# Nanobody side chains at the surface of a Fusarium protein

The starting design is a nanobody (VHH) that rests all three CDR loops on its target, a RanBP2-type domain-containing protein from Fusarium, possibly just one domain of it. Every structure and effect described here is a computed prediction, plausible but untested by experiment.

Target: MSEMEGVVATQAVVAMDITEPDPHESRDENKPAFDIKKPKPTIQIRDNLLYWKCNQTLHDGSVCGSYNELDFKQCKDCKSRRGIGDDGTDAYGTKIAKIVFVNNKNGEELWQYASEE

Starting nanobody: QVQLQESGGGLEQPGGSLRLSCATSGVITSRSPRGWYRQAPGKQRELVATFYRISRIRYADFVEGRFTISRDNAKNTVYLQMNGLRPEDTAVYYCHAVLLDRELNKFIHYWGQGTQVTVSS

Modelled complex:
Amino acid sequence: MSEMEGVVATQAVVAMDITEPDPHESRDENKPAFDIKKPKPTIQIRDNLLYWKCNQTLHDGSVCGSYNELDFKQCKDCKSRRGIGDDGTDAYGTKIAKIVFVNNKNGEELWQYASEE
Amino acid sequence: QVQLQESGGGLEQPGGSLRLSCATSGVITSRSPRGWYRQAPGKQRELVATFYRISRIRYADFVEGRFTISRDNAKNTVYLQMNGLRPEDTAVYYCHAVLLDRELNKFIHYWGQGTQVTVSS
């Protein structure tokens, strides 16, 4: 699995894959992994990224919504592992990032921040 | 429950200095934002300075290097050193903290009662 080793390969894929979303086509991929108008996804944890919000859909169809300490990757309420689609927040609860990729081999997470630093 | 108590306000001349203090009681973490806001009559409350992470500080643009926020962990106290005071700095200054309440799953804002700063013209 050497083509998906770490940030460099993912950064290159991000730069290539997101340059031209085309809304007029019927696409097989039902959701792009990231927004091309935002900063490139990164493994870097900014100093204001403190919590994550669990967006796991529960069995009853509702969304968990629990805020969790960034150091703990298991949601305290629904027990789901943090993953793609979960939000990162600052100390005020403002959504400042989203997980857009998780490397299944080493667990590395790529975060896409909402804006430049 | 967290409680915040400000002190150190008063009347000063333009160009003068004041040091505000905010003592905190209750359980609060160093990751919780703690800082100062101000409100002049008829205006919206506005940020002055805050710790928004352990050692990271944000100042409002109008501070222009005149104010310095600091903390004393042993006393659980946050300070605002105000130098070069101007009449437009006249306001009630409020201590502020934000805490994630894990049981309510909400970010709760705590405010002190405020201390008046008046800078004569």

Residues are numbered sequentially along each chain, without an antibody numbering scheme. In CDR3, binder L100 and F107 lie against target Y51 and Y67, and F107 also reaches the target loop A91–G93. Binder P33 and V98 meet that loop at Y92. Binder N105 hydrogen bonds to a target strand, while R53 and R56 in CDR2 contact target D47.

Mutations are always in the binder. Each variant is built on and compared with the reference, the best design so far.

## CDR2 and target Y92

T29S/Y52E is predicted to bind better than the starting design. Binder Y52 only grazes the target, whereas E52 packs against target Y92 and hydrogen bonds to it, as suits a carboxylate beside a tyrosine. Nearby, binder R53 gains a salt bridge to target D47, and R56 settles against target N48. Position 29 in CDR1 has no steady contact before or after, so Y52E is the likelier cause, though it is not tested alone. This variant becomes the reference.

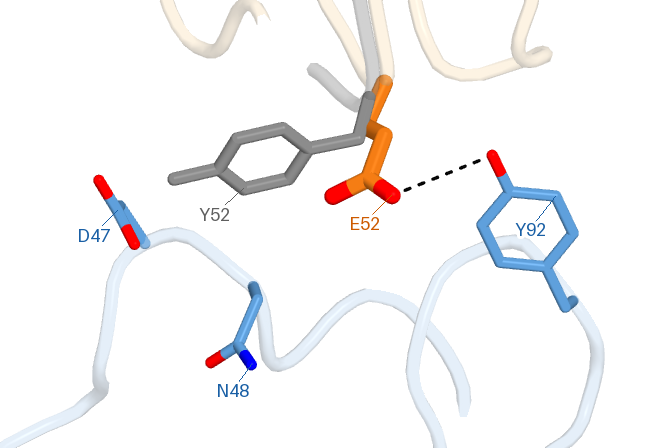
Y52E near target D47, N48 and Y92, with the old side chain in gray, the new one in orange and target residues in blue. Dashes in these pictures mark polar contacts in a single prediction; the discussion ignores those that don't recur across predictions.

## CDR3 and the target's tyrosines

R102Y/F107Y is predicted to bind far worse. In the reference, binder R102 lies against target K76 and forms a salt bridge with E69, while F107 sits among target Y51, Y67 and Y92. The variant has no reliable placement on the target. An added hydroxyl might fit poorly in the snug site at 107, but the two mutations cannot be separated here.

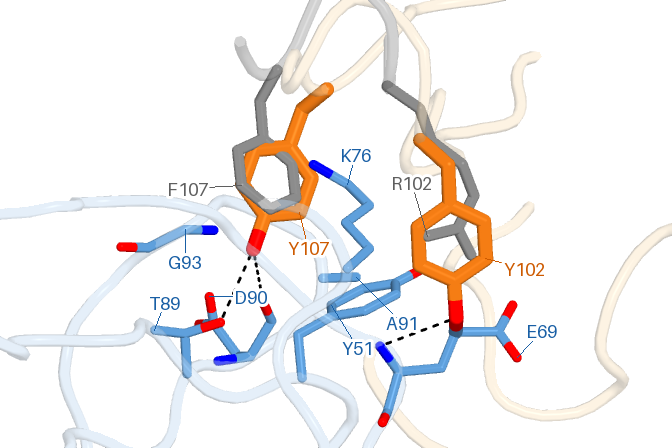
R102Y/F107Y with target Y51, E69, K76 and T89–A91.

R102S alone leaves predicted affinity about the same, and the reference stays. Serine gives up the salt bridge to target E69 and only brushes K76. The binder's E52 hydrogen bond to target Y92 and R53 packing on target L50 also disappear. The arginine seems dispensable, perhaps because attraction to E69 is offset by the positive K76 beside it.

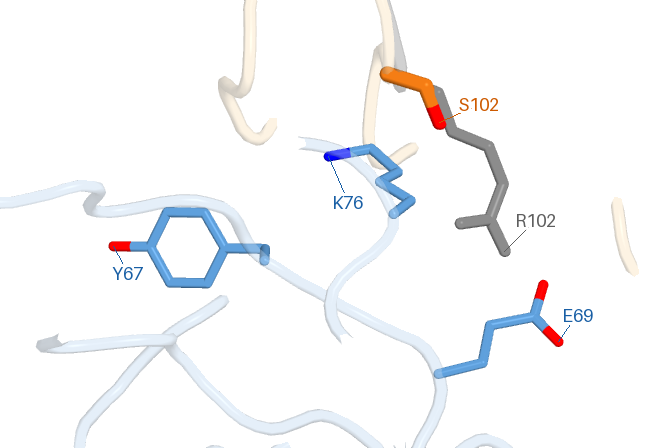
R102S beside target Y67, E69 and K76.

With R56N/F107A, predicted affinity decreases sharply. Asparagine removes the charge that pairs binder R56 with target D47, and alanine removes the ring that lies against the target tyrosines. No dependable pose emerges, and either loss could contribute.

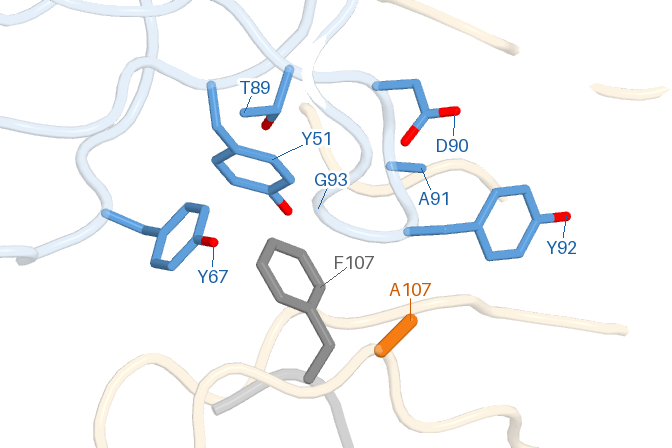
F107A among target Y51, Y67 and A91–G93.

L100G/R102D is also expected to hurt badly, and the model cannot place it with confidence. Glycine strips away the leucine that covers target Y51 and Y67 and makes CDR3 more flexible. Aspartate puts a negative charge near target E69. Since R102S is tolerated, losing the arginine is an unlikely explanation, which leaves the missing leucine, the new charge or both.

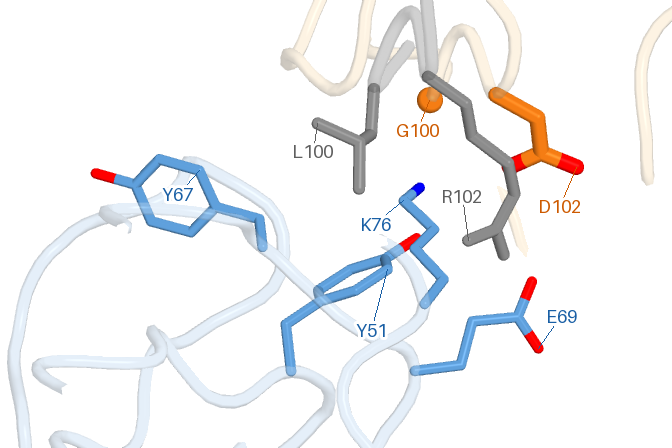
L100G/R102D with target Y51, Y67, E69 and K76.

For E52V/F107L, the predicted effect is strongly negative. Valine cannot make the hydrogen bond from binder E52 to target Y92, and leucine offers the tyrosines less flat surface than phenylalanine. The pose is too uncertain to show which matters more. None of these CDR3 variants is carried forward.

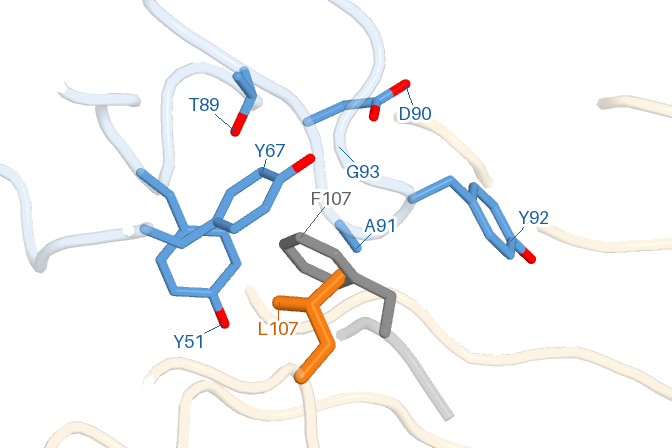
F107L facing target Y51, Y67 and A91–G93.

## Positions 31 and 103

R31N is predicted to improve binding. In CDR1, binder R31 forms a salt bridge with target D71, whereas the shorter, neutral asparagine packs against target L50. An exposed salt bridge often contributes little, because water solvates both charges well when they are apart, so close packing may be the better bargain. R31N joins the reference.

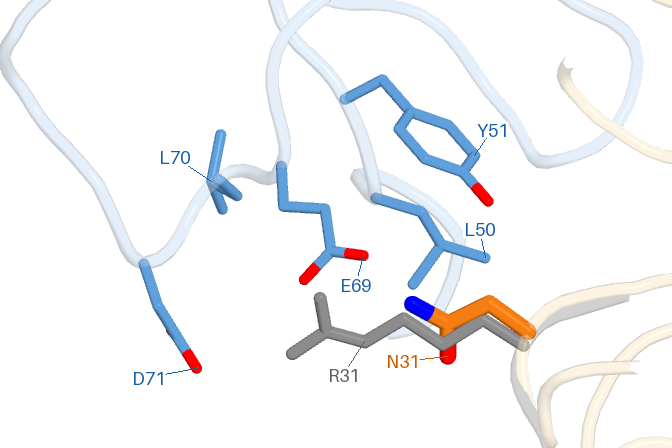
R31N near target L50, Y51 and D71.

E103S makes no appreciable difference to predicted binding. Neither glutamate nor serine at this CDR3 position touches the target steadily, which fits the lack of effect. The reference keeps E103.

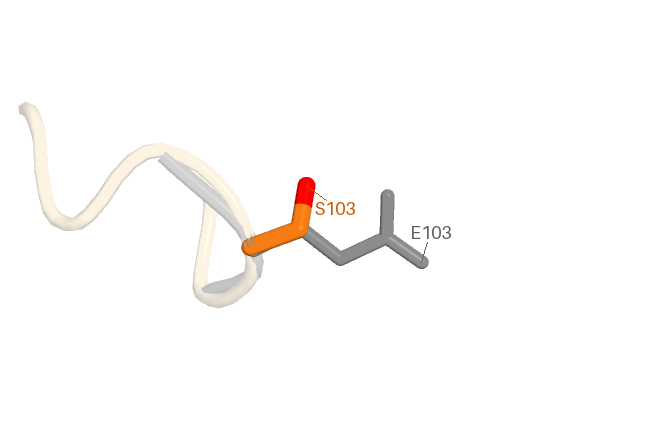
E103S, with no target residue close enough to be drawn.

## The site around binder position 107

F107L, now on its own, is predicted to bind far worse. Leucine still packs against target Y51 and Y67 but no longer reaches A91, Y92 or G93. Other contacts rearrange: binder T50 replaces E52 in bonding to target Y92, N31 leaves target L50, and N105 trades its bond to target G65 for a backbone-to-backbone bond with Y67. Hydrophobicity alone appears insufficient, and the ring's value probably lies in spanning both sides of the site.

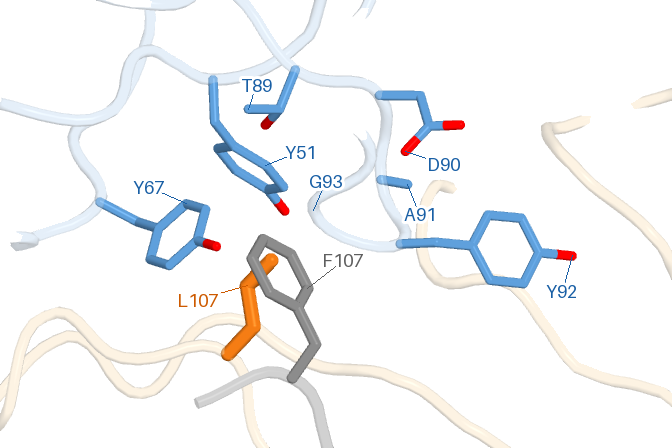
The single mutation F107L with target Y51, Y67 and A91–G93.

Predicted affinity also falls steeply with F107D, which yields no trustworthy pose. Aspartate is short and charged. Among the target tyrosines it would probably have to shed water while restoring little of the ring's packing.

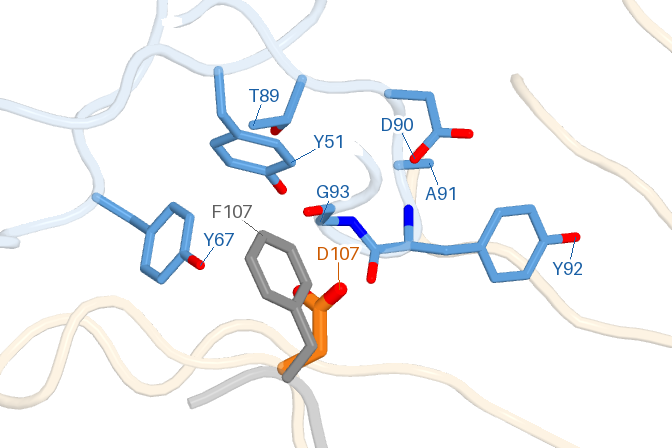
F107D, laid onto the earlier design's pose, with target Y51, Y67 and A91–G93.

V98I/F107Y is expected to impair binding severely. Binder V98 and F107 both pack against target Y92, and each mutation adds bulk, so crowding is plausible, although there is no reliable pose to confirm it. Both variants with tyrosine at 107 fare poorly, which casts suspicion on the hydroxyl without isolating it. The reference retains V98 and F107.

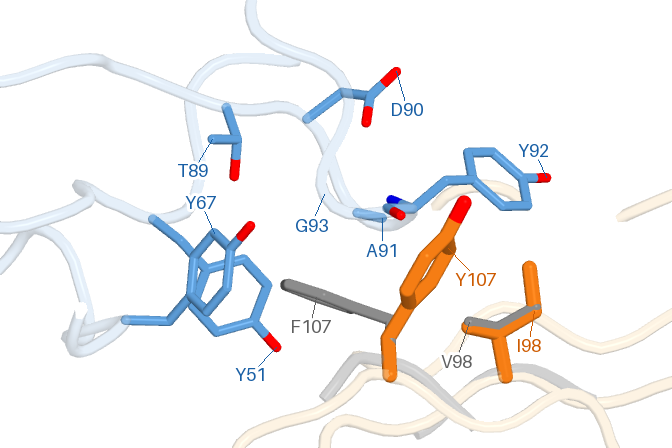
V98I/F107Y, laid onto the earlier design's pose, near target Y51, Y67 and Y92.

## CDR2 beside target D47 and L50

R53G/R58K is predicted to bind better. Binder R53 packs against target D47 and L50 and hydrogen bonds to the D47 backbone, while glycine keeps only a glancing touch on L50. Position 58 has no steady contact as either arginine or lysine. The contacts do not explain the gain. Glycine may let CDR2 relax, but neither mutation is tested alone. Both enter the reference.

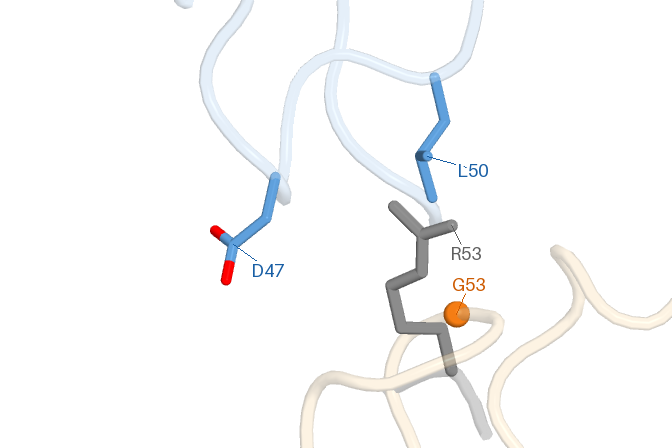
R53G beside target D47 and L50.

## CDR3, its neighbouring loops and the G65–Y67 strand

The predicted effect of S32T/F107G is large and negative. Binder position 32 loses only a faint contact with target Y51, but glycine at 107 gives up nearly all the ring's packing and just grazes target Y92. The nanobody shifts, and its N105 leaves target G65–Y67. New polar contacts, including a salt bridge from binder R102 to target D77, do not appear to compensate. Given the other results at 107, the missing ring is the likelier cause.

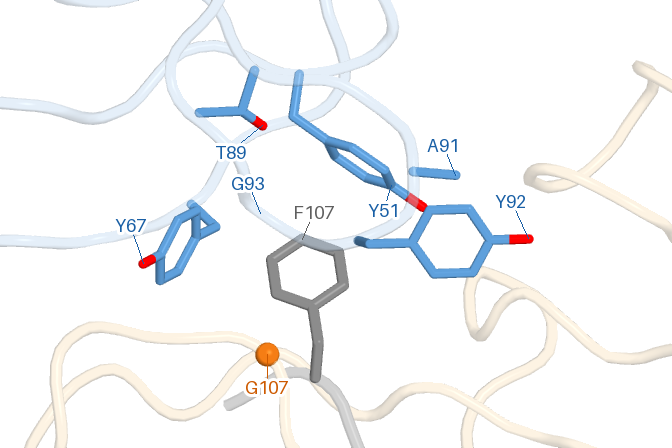
F107G with target Y51, Y67 and A91–G93.

N105D/F107I is likewise predicted to bind much worse. Binder N105 hydrogen bonds to the backbone of target G65 and Y67, whereas aspartate here makes only fleeting contacts. Isoleucine reaches all the tyrosines that F107 does but misses target A91 and G93, and binder N31 loses its packing on target Y51. Two neighbouring CDR3 contacts weaken together, so the blame cannot be divided.

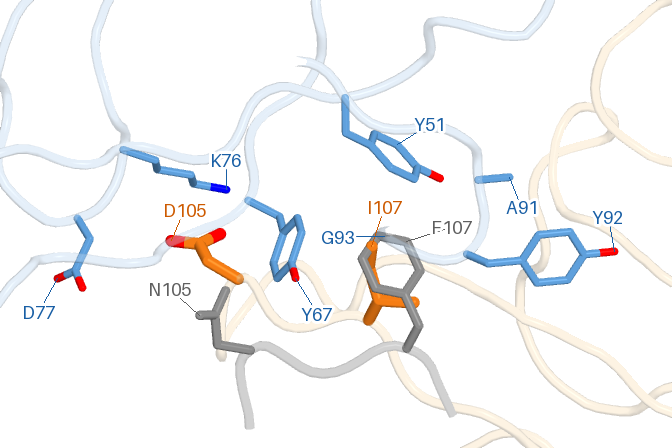
N105D/F107I with target Y51, Y67, K76, D77 and Y92.

N31F/G53P is expected to hurt. In the current reference, binder N31 packs against target L50 and Y51, yet the larger phenylalanine only skims Y51 and A91. Proline gains packing on target L50 and A91, while binder R56 loses contact with target N48. The ring may be too bulky, or proline may stiffen CDR2 in an unhelpful shape. Adding hydrophobic side chains does not guarantee a better fit.

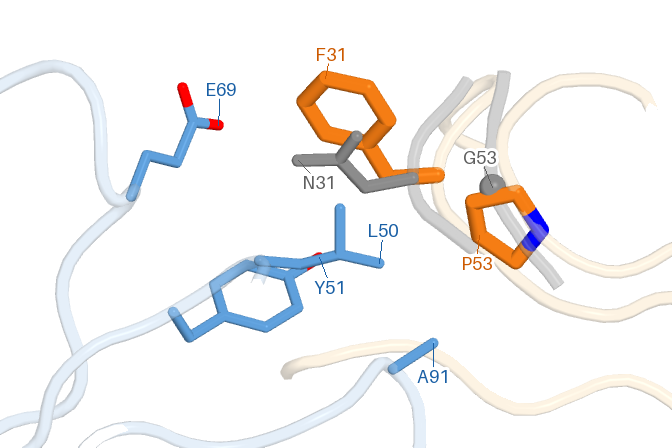
N31F/G53P near target L50, Y51 and A91.

F107E is predicted to impair binding greatly. Glutamate reaches farther than aspartate but again leaves the model without a credible pose. The two acids together suggest that this aromatic site tolerates negative charge poorly.

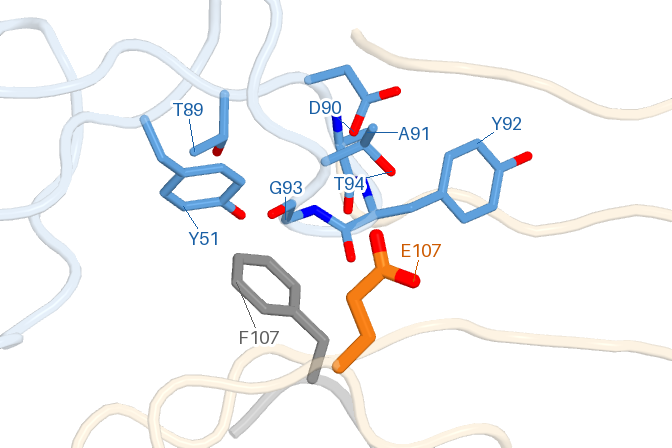
F107E, laid onto the earlier design's pose, with target Y51 and A91–G93.

With L100P, predicted affinity decreases markedly. Proline keeps the contact with target Y51 but loses Y67, and binder N105 comes away from the target strand, losing its backbone hydrogen bonds. Binder R102 finds target K76 and D77, and S29 bonds to target E69, without apparent rescue. Leucine probably both covers Y67 and permits the loop shape that positions N105, a reading that also fits the variant containing L100G.

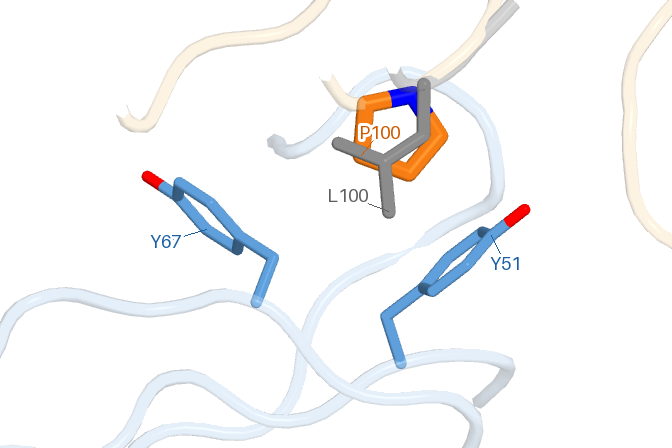
L100P against target Y51 and Y67.

R56N/N105D is predicted to bind worse. Binder N56 exchanges the salt bridge to target D47 for a hydrogen bond to its backbone, and loses target N48. Binder D105 keeps a bond to the target Y67 backbone but loses G65, perhaps because aspartate lacks the amide's hydrogen bond donor. It gains a salt bridge to target K76, but also approaches the negative D77. Either mutation could be responsible. The loss is milder than when each is paired with a mutation at 107, which points again to that position. The reference is unchanged.

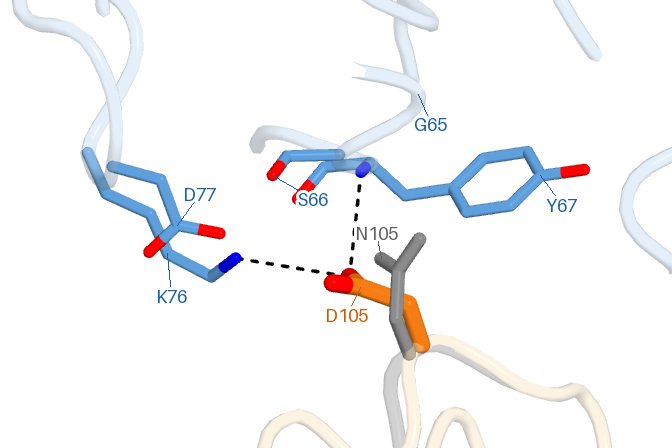
N105D beside target G65–Y67, K76 and D77.

## The resulting interface

The best design carries T29S/R31N/Y52E/R53G/R58K. It is predicted to bind far better than the start, with a confidently modelled interface and an unchanged CDR3.

Final nanobody: QVQLQESGGGLEQPGGSLRLSCATSGVISSNSPRGWYRQAPGKQRELVATFEGISRIKYADFVEGRFTISRDNAKNTVYLQMNGLRPEDTAVYYCHAVLLDRELNKFIHYWGQGTQVTVSS

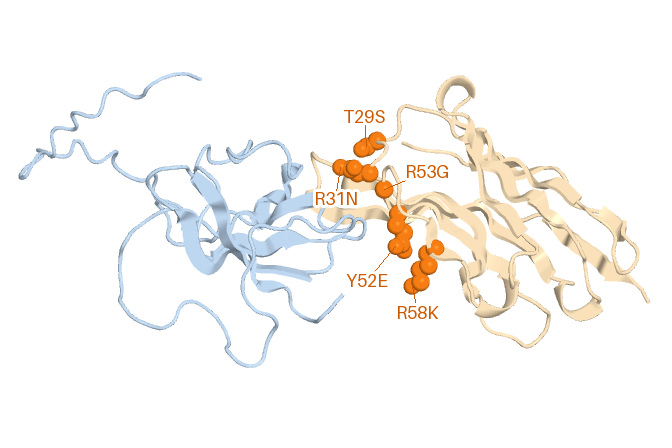
The final complex, with the target in pale blue, the binder in pale orange and side chains that differ from the start as orange spheres.

The predictions favor a binder that covers target Y51, Y67 and Y92 with closely fitted side chains. The clearest preference is phenylalanine at binder position 107, reaching from Y51 and Y67 to the A91–G93 loop. Leucine at 100 supports it, and P33 and V98 complete the packing around target Y92, although their individual contributions are not isolated.

Around this core, the predictions favor a compact, neutral asparagine at binder 31 against target L50 and Y51. With less certainty, because they change only in pairs, they favor glutamate at 52 to bond with target Y92, glycine at 53, arginine at 56 to pair with target D47, and asparagine at 105 for the target strand's backbone. Binder positions 102 and 103 each tolerate serine.

The changes to avoid, by these predictions, are smaller, aliphatic or acidic side chains at 107, probably tyrosine there too, and proline or probably glycine at 100. New salt bridges at the rim are not expected to repay lost packing on the target's tyrosines.